Nanobody variants against a betaproteobacterial copper-binding protein

The target, a copper-binding protein from Betaproteobacteria (possibly one domain of it): MDHSKMDHVKPETSQTIPSMSDGEVRRVDLETGKITIRHGYIKHLDMPSMTMVFTAKEKGLLTDVKPGDKVKFMVVDEAGKMVVTAITPAQ

The starting nanobody, numbered sequentially along its chain: QLQLVESGGGLVQAGGSMRLSCAASGSLEGYATGWHRQAPGKQRELVAAIFLEATSYDDSVKGRFTISRDNTKNTVYLQMNSLKVEDTAVYYCARTVWSGGIVRTYWGQGTQVTVSS

All structures here were predicted, and every binding outcome was inferred from them rather than measured.

1. S56L made the nanobody a far worse predicted binder than the starting design, which remained the baseline. Ser56 in CDR2 had rested against target Pro48 and Met50 and hydrogen-bonded to the backbone of target Ser49. With leucine, no reliable bound arrangement emerged, plausibly because it lacks the hydroxyl and needs more room.

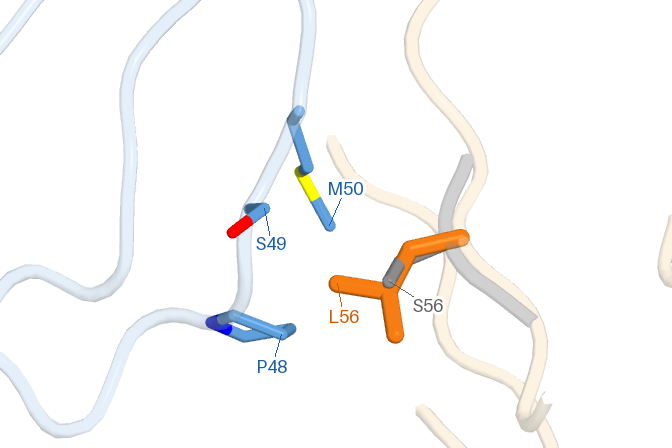
S56L is laid onto the earlier pose, with the old side chain gray, the new one orange, and target Pro48, Ser49 and Met50 blue. Here and below, any dashes link polar atoms that lie close in one sampled model; the text counts only contacts that most of the models share.

2. The predicted effect of T105E on affinity was strongly detrimental. Thr105 in CDR3 had paired backbone to backbone with target Glu12, but the variant could not be placed with confidence. Glutamate can make the same backbone bond, so repulsion from the target's acidic Glu12 and Asp46 was a likelier cause.

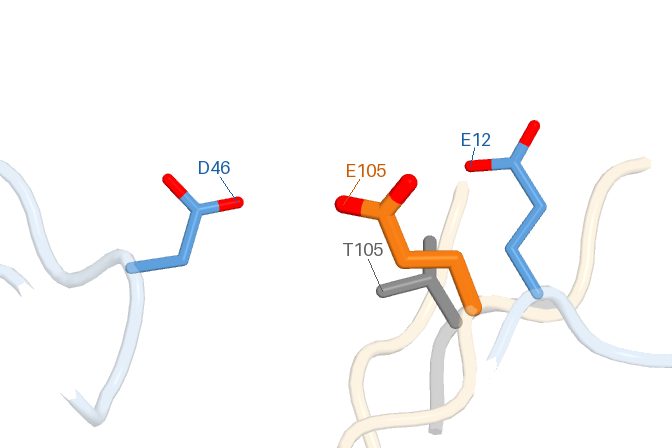
T105E is overlaid on the earlier pose beside target Glu12 and Asp46.

3. With W98F introduced, the computed verdict for binding was severe impairment. Trp98 in CDR3 had nestled against target Leu45, Met47, Asp77 and Met82 while hydrogen-bonding to the Leu45 backbone. The variant had no dependable pose, suggesting that a smaller aromatic ring without the indole NH was not enough.

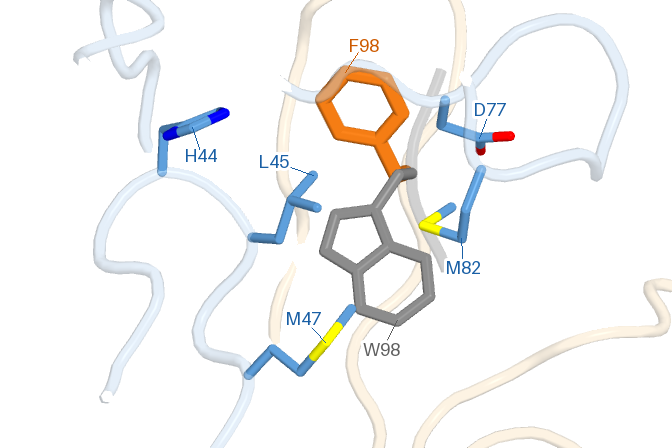
W98F is shown with target His44, Leu45, Met47, Asp77 and Met82.

4. The W98D variant looked like a far worse binder than the baseline in the prediction. Again the complex was left uncertain. Aspartate probably forfeited tryptophan's packing and hydrogen bond while putting a negative charge against a largely nonpolar patch, near target Asp77.

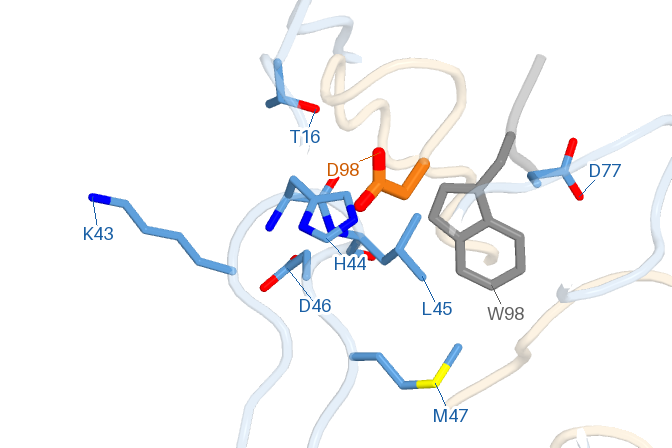
W98D is laid onto the earlier pose near target Leu45, Asp46, Met47 and Asp77.

5. V103T left predicted binding about the same and was not kept. Both residues at this CDR3 position made a backbone hydrogen bond with target Ser14. Threonine, similar in shape to valine, traded packing against target Leu45 for a hydrogen bond to the backbone of target His44, apparently an even exchange.

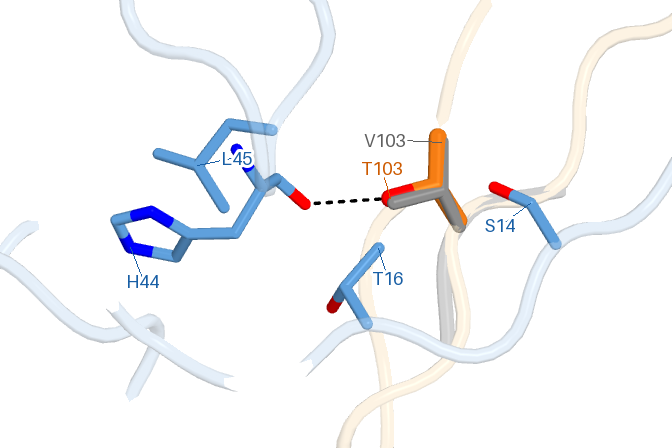
V103T is shown with target Ser14, Thr16, His44 and Leu45.

6. The expected effect of A49G/S99R on affinity was highly detrimental. Ala49 in CDR2 had only grazed target Pro48 and Met50, as Ser99 in CDR3 had target Asp77, yet the variant found no convincing placement. Such faint contacts did not explain the loss. Glycine's flexibility or arginine's bulk might have, but neither change was tried alone.

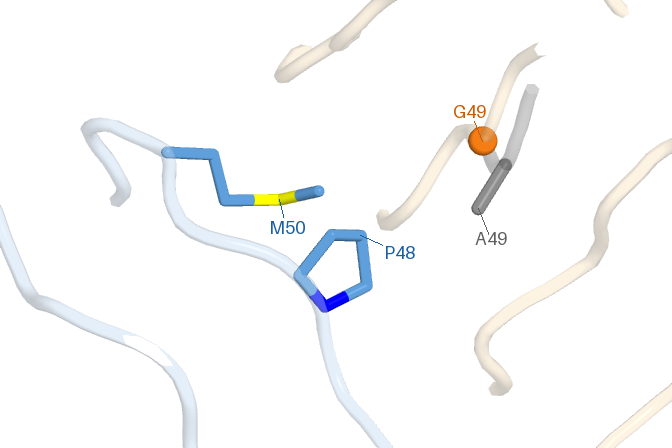
A49G is shown beside target Pro48 and Met50.

7. With V103T/Y106F, the predicted verdict was essentially no change, and the baseline stayed. Thr103 kept the bond to target Ser14 and the contact with Leu45, and also bonded to the His44 backbone. Phe106 in CDR3 lay against target Pro11 as tyrosine had, suggesting that the hydroxyl was dispensable. Elsewhere, binder Thr105 gained a hydrogen bond to target Asp46, while binder Gly101 lost its backbone bond to target Thr16.

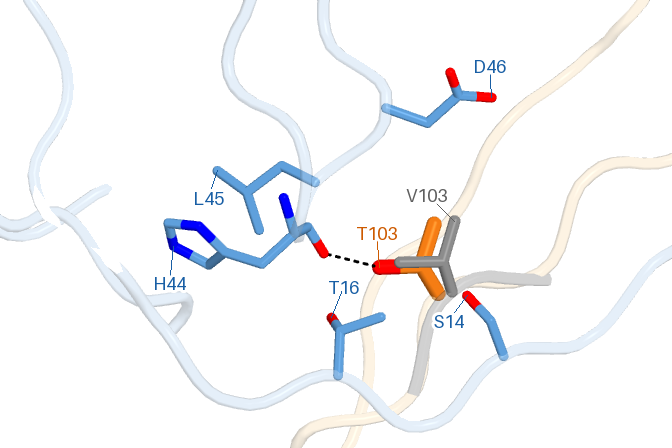
V103T is shown among target Ser14, Thr16, His44, Leu45 and Asp46.

8. As modelled, W98T looked like a much poorer binder than the baseline. No trustworthy pose was obtained, and threonine was presumably too short to span target Leu45, Met47 and Met82. Aromatic, acidic and small polar replacements had all fared badly, pointing to a need for tryptophan's combination of broad surface and hydrogen-bond donor.

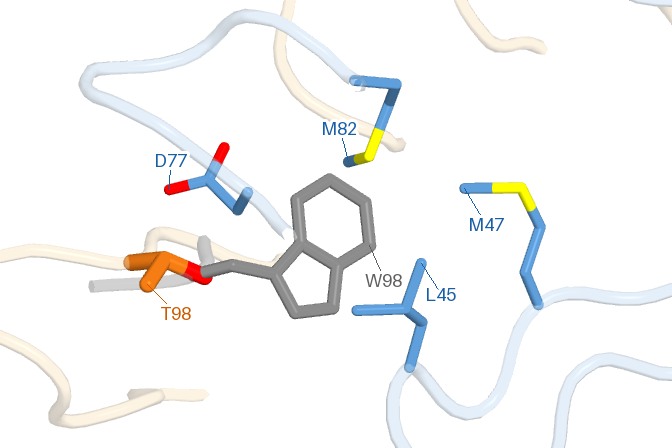
T98 from the W98T change is overlaid on the earlier pose with target Leu45, Met47, Asp77 and Met82.

9. T105R made the nanobody bind better in the prediction, and this variant became the baseline. Arg105 preserved the backbone bond to target Glu12 and added a salt bridge to target Asp46. Together with the glutamate result, this suggested that charge mattered here, with a long, positive side chain suiting the acidic neighbourhood.

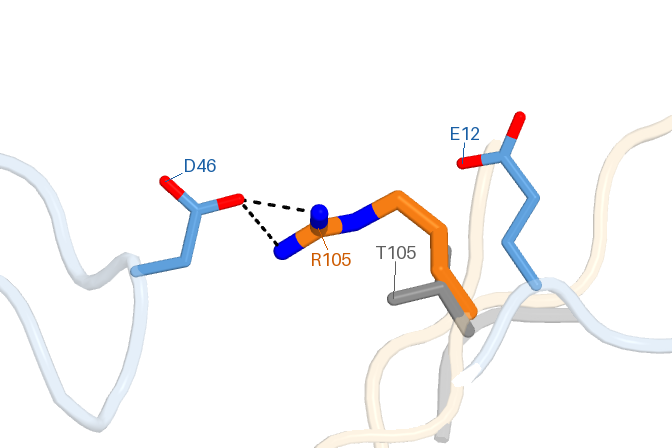
T105R is shown with target Glu12 and Asp46.

10. For R104T, no appreciable effect on affinity was predicted, so the baseline kept arginine. Arg104 in CDR3 had leaned on target Pro11 and Thr13, whereas threonine retained only the Thr13 contact. Unlike its neighbour, this arginine had no salt bridge to lose, which may explain the tolerance.

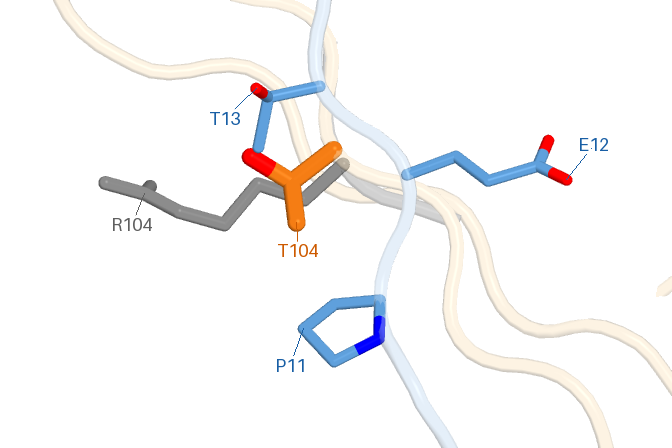
R104T is shown beside target Pro11, Glu12 and Thr13.

11. When A32L was introduced, the computed verdict was improvement, and it joined T105R in the baseline. Ala32 in CDR1 had made no consistent contact with the target, while leucine reached target Pro48. Binder Leu46 and Ser56 already met that proline, so the longer side chain probably extended an existing area of nonpolar packing.

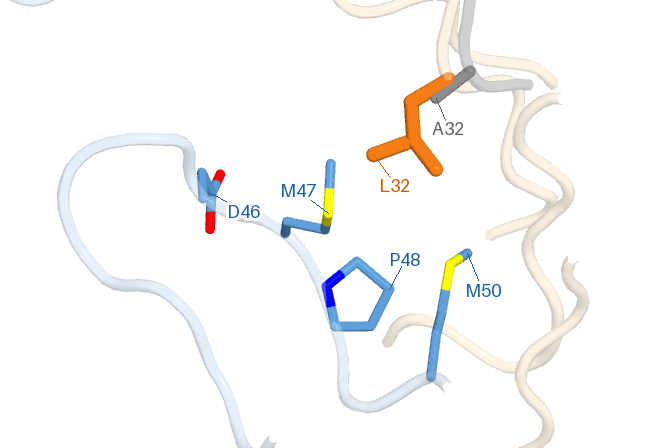
A32L is shown with target Asp46, Met47, Pro48 and Met50.

12. The V97S/R104T variant looked like a better binder than the baseline in the prediction, and both changes were carried forward. Position 97 in CDR3 had no persistent target contact before or after. Arg104 had touched just target Thr13 in this baseline, whereas Thr104 met both Pro11 and Thr13, and binder Ile102 also settled against Thr13. The earlier neutral R104T result hinted at an indirect role for Ser97, perhaps through loop shape, but the baseline had since changed and neither could be credited alone.

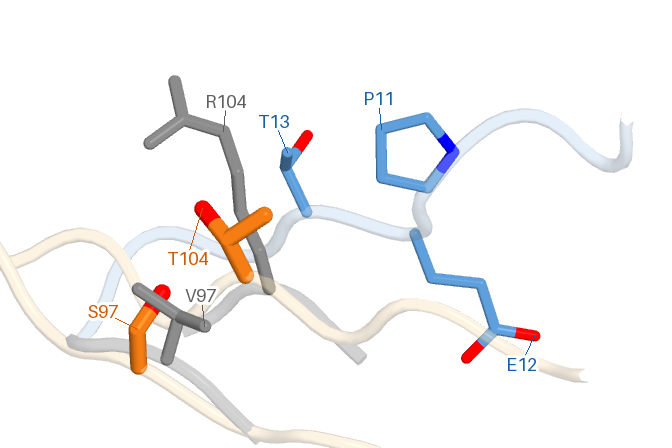
V97S/R104T is shown with target Pro11, Glu12 and Thr13.

13. A54L made predicted binding far worse and was dropped. Ala54 in CDR2 had sat against target Met50, and leucine contacted target Met52 instead. That swap alone hardly explained so large a loss, although the extra bulk may have disturbed the close fit of CDR2 against these methionines.

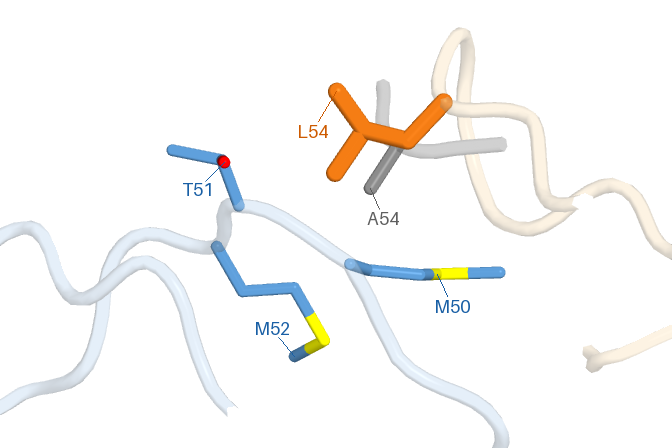
A54L is shown beside target Met50, Thr51 and Met52.

14. The computed effect of S56D on affinity was detrimental, so serine stayed. Aspartate maintained the packing against target Pro48 and Met50 but lost the hydrogen bond to the Ser49 backbone. Neither leucine nor a charged aspartate has a side-chain donor, so both results fitted a need for serine's small hydroxyl group.

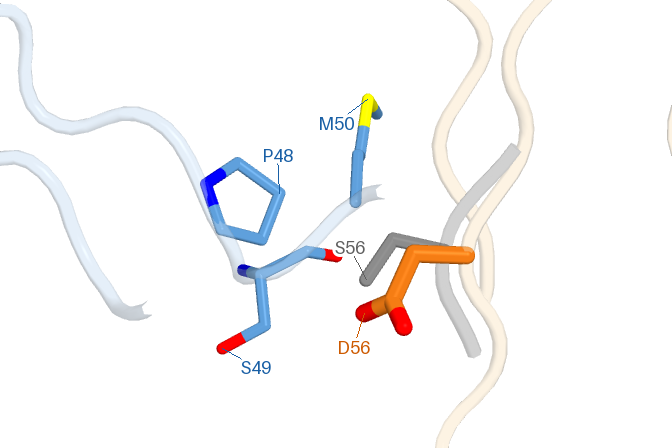
S56D is shown with target Pro48, Ser49 and Met50.

15. With T104S in place, the predicted verdict was no real change, and threonine was retained. Where threonine had packed against target Pro11 and Thr13, serine only brushed those residues and Glu12. Binder framework Trp107 also stopped packing against Glu12. These contacts apparently contributed little.

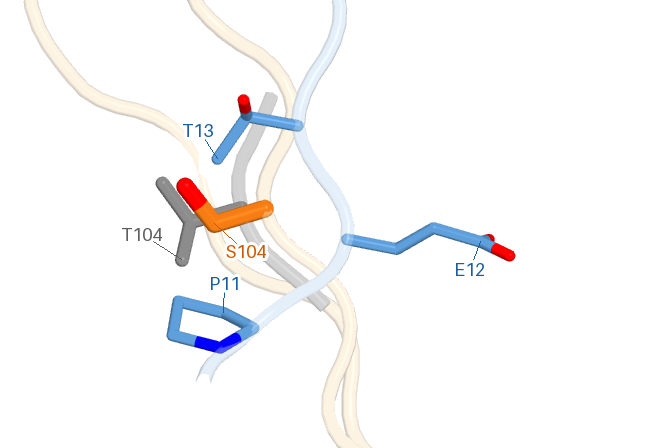
T104S is shown near target Pro11, Glu12 and Thr13.

16. The T104A variant was modelled as neither a better nor a worse binder than the baseline and was not adopted. Alanine likewise only skimmed target Pro11, Glu12 and Thr13. Binder Trp107 lost its packing against Glu12, while binder Gln1 picked up a contact with target Val9. Even the hydroxyl at position 104 seemed unnecessary.

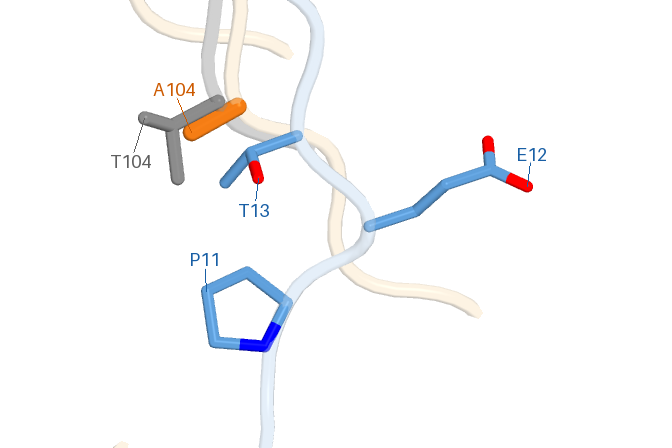
T104A is shown near target Pro11, Glu12 and Thr13.

The best design overall was variant 12, which carried A32L/V97S/R104T/T105R. Its interface was modelled with confidence, and it was predicted to bind far better than the start.

Its sequence: QLQLVESGGGLVQAGGSMRLSCAASGSLEGYLTGWHRQAPGKQRELVAAIFLEATSYDDSVKGRFTISRDNTKNTVYLQMNSLKVEDTAVYYCARTSWSGGIVTRYWGQGTQVTVSS

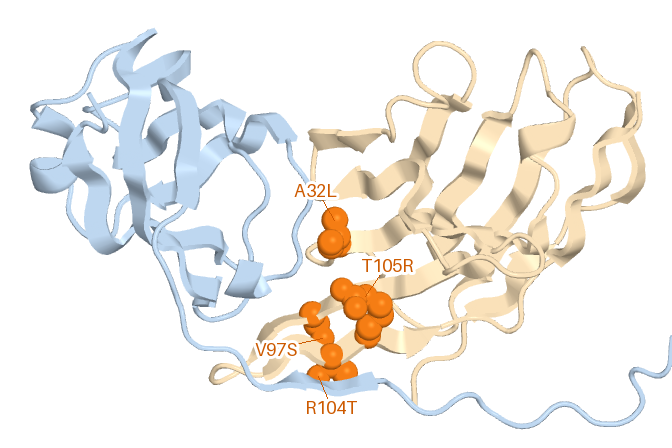
The whole final complex is shown with the target pale blue, the binder pale orange and the side chains of A32L/V97S/R104T/T105R as orange spheres.

The predictions favored a binder that covered the target's methionine-rich surface. That meant tryptophan at binder position 98, against target Leu45, Met47 and Met82, with a small alanine at 54 and a hydrogen-bonding serine at 56, both beside target Met50. Leucine at 32 added nonpolar contact with target Pro48. Binder Phe51 also lay across the methionines and Leu46 met Pro48, though neither was varied.

Along CDR3, binder Gly101, Val103 and Arg105 paired through their backbones with target Thr16, Ser14 and Glu12, respectively. The side chain at 105 was best positive, within reach of target Asp46, and an aromatic ring at 106 sat against target Pro11. Position 103 accepted valine or threonine, and 104 tolerated every residue tried, while Ser97 was tested only alongside Thr104.

The predictions argued against replacing Trp98, putting an acid at 105, adding bulk at 54, giving up the hydroxyl at 56, or combining Gly49 with Arg99.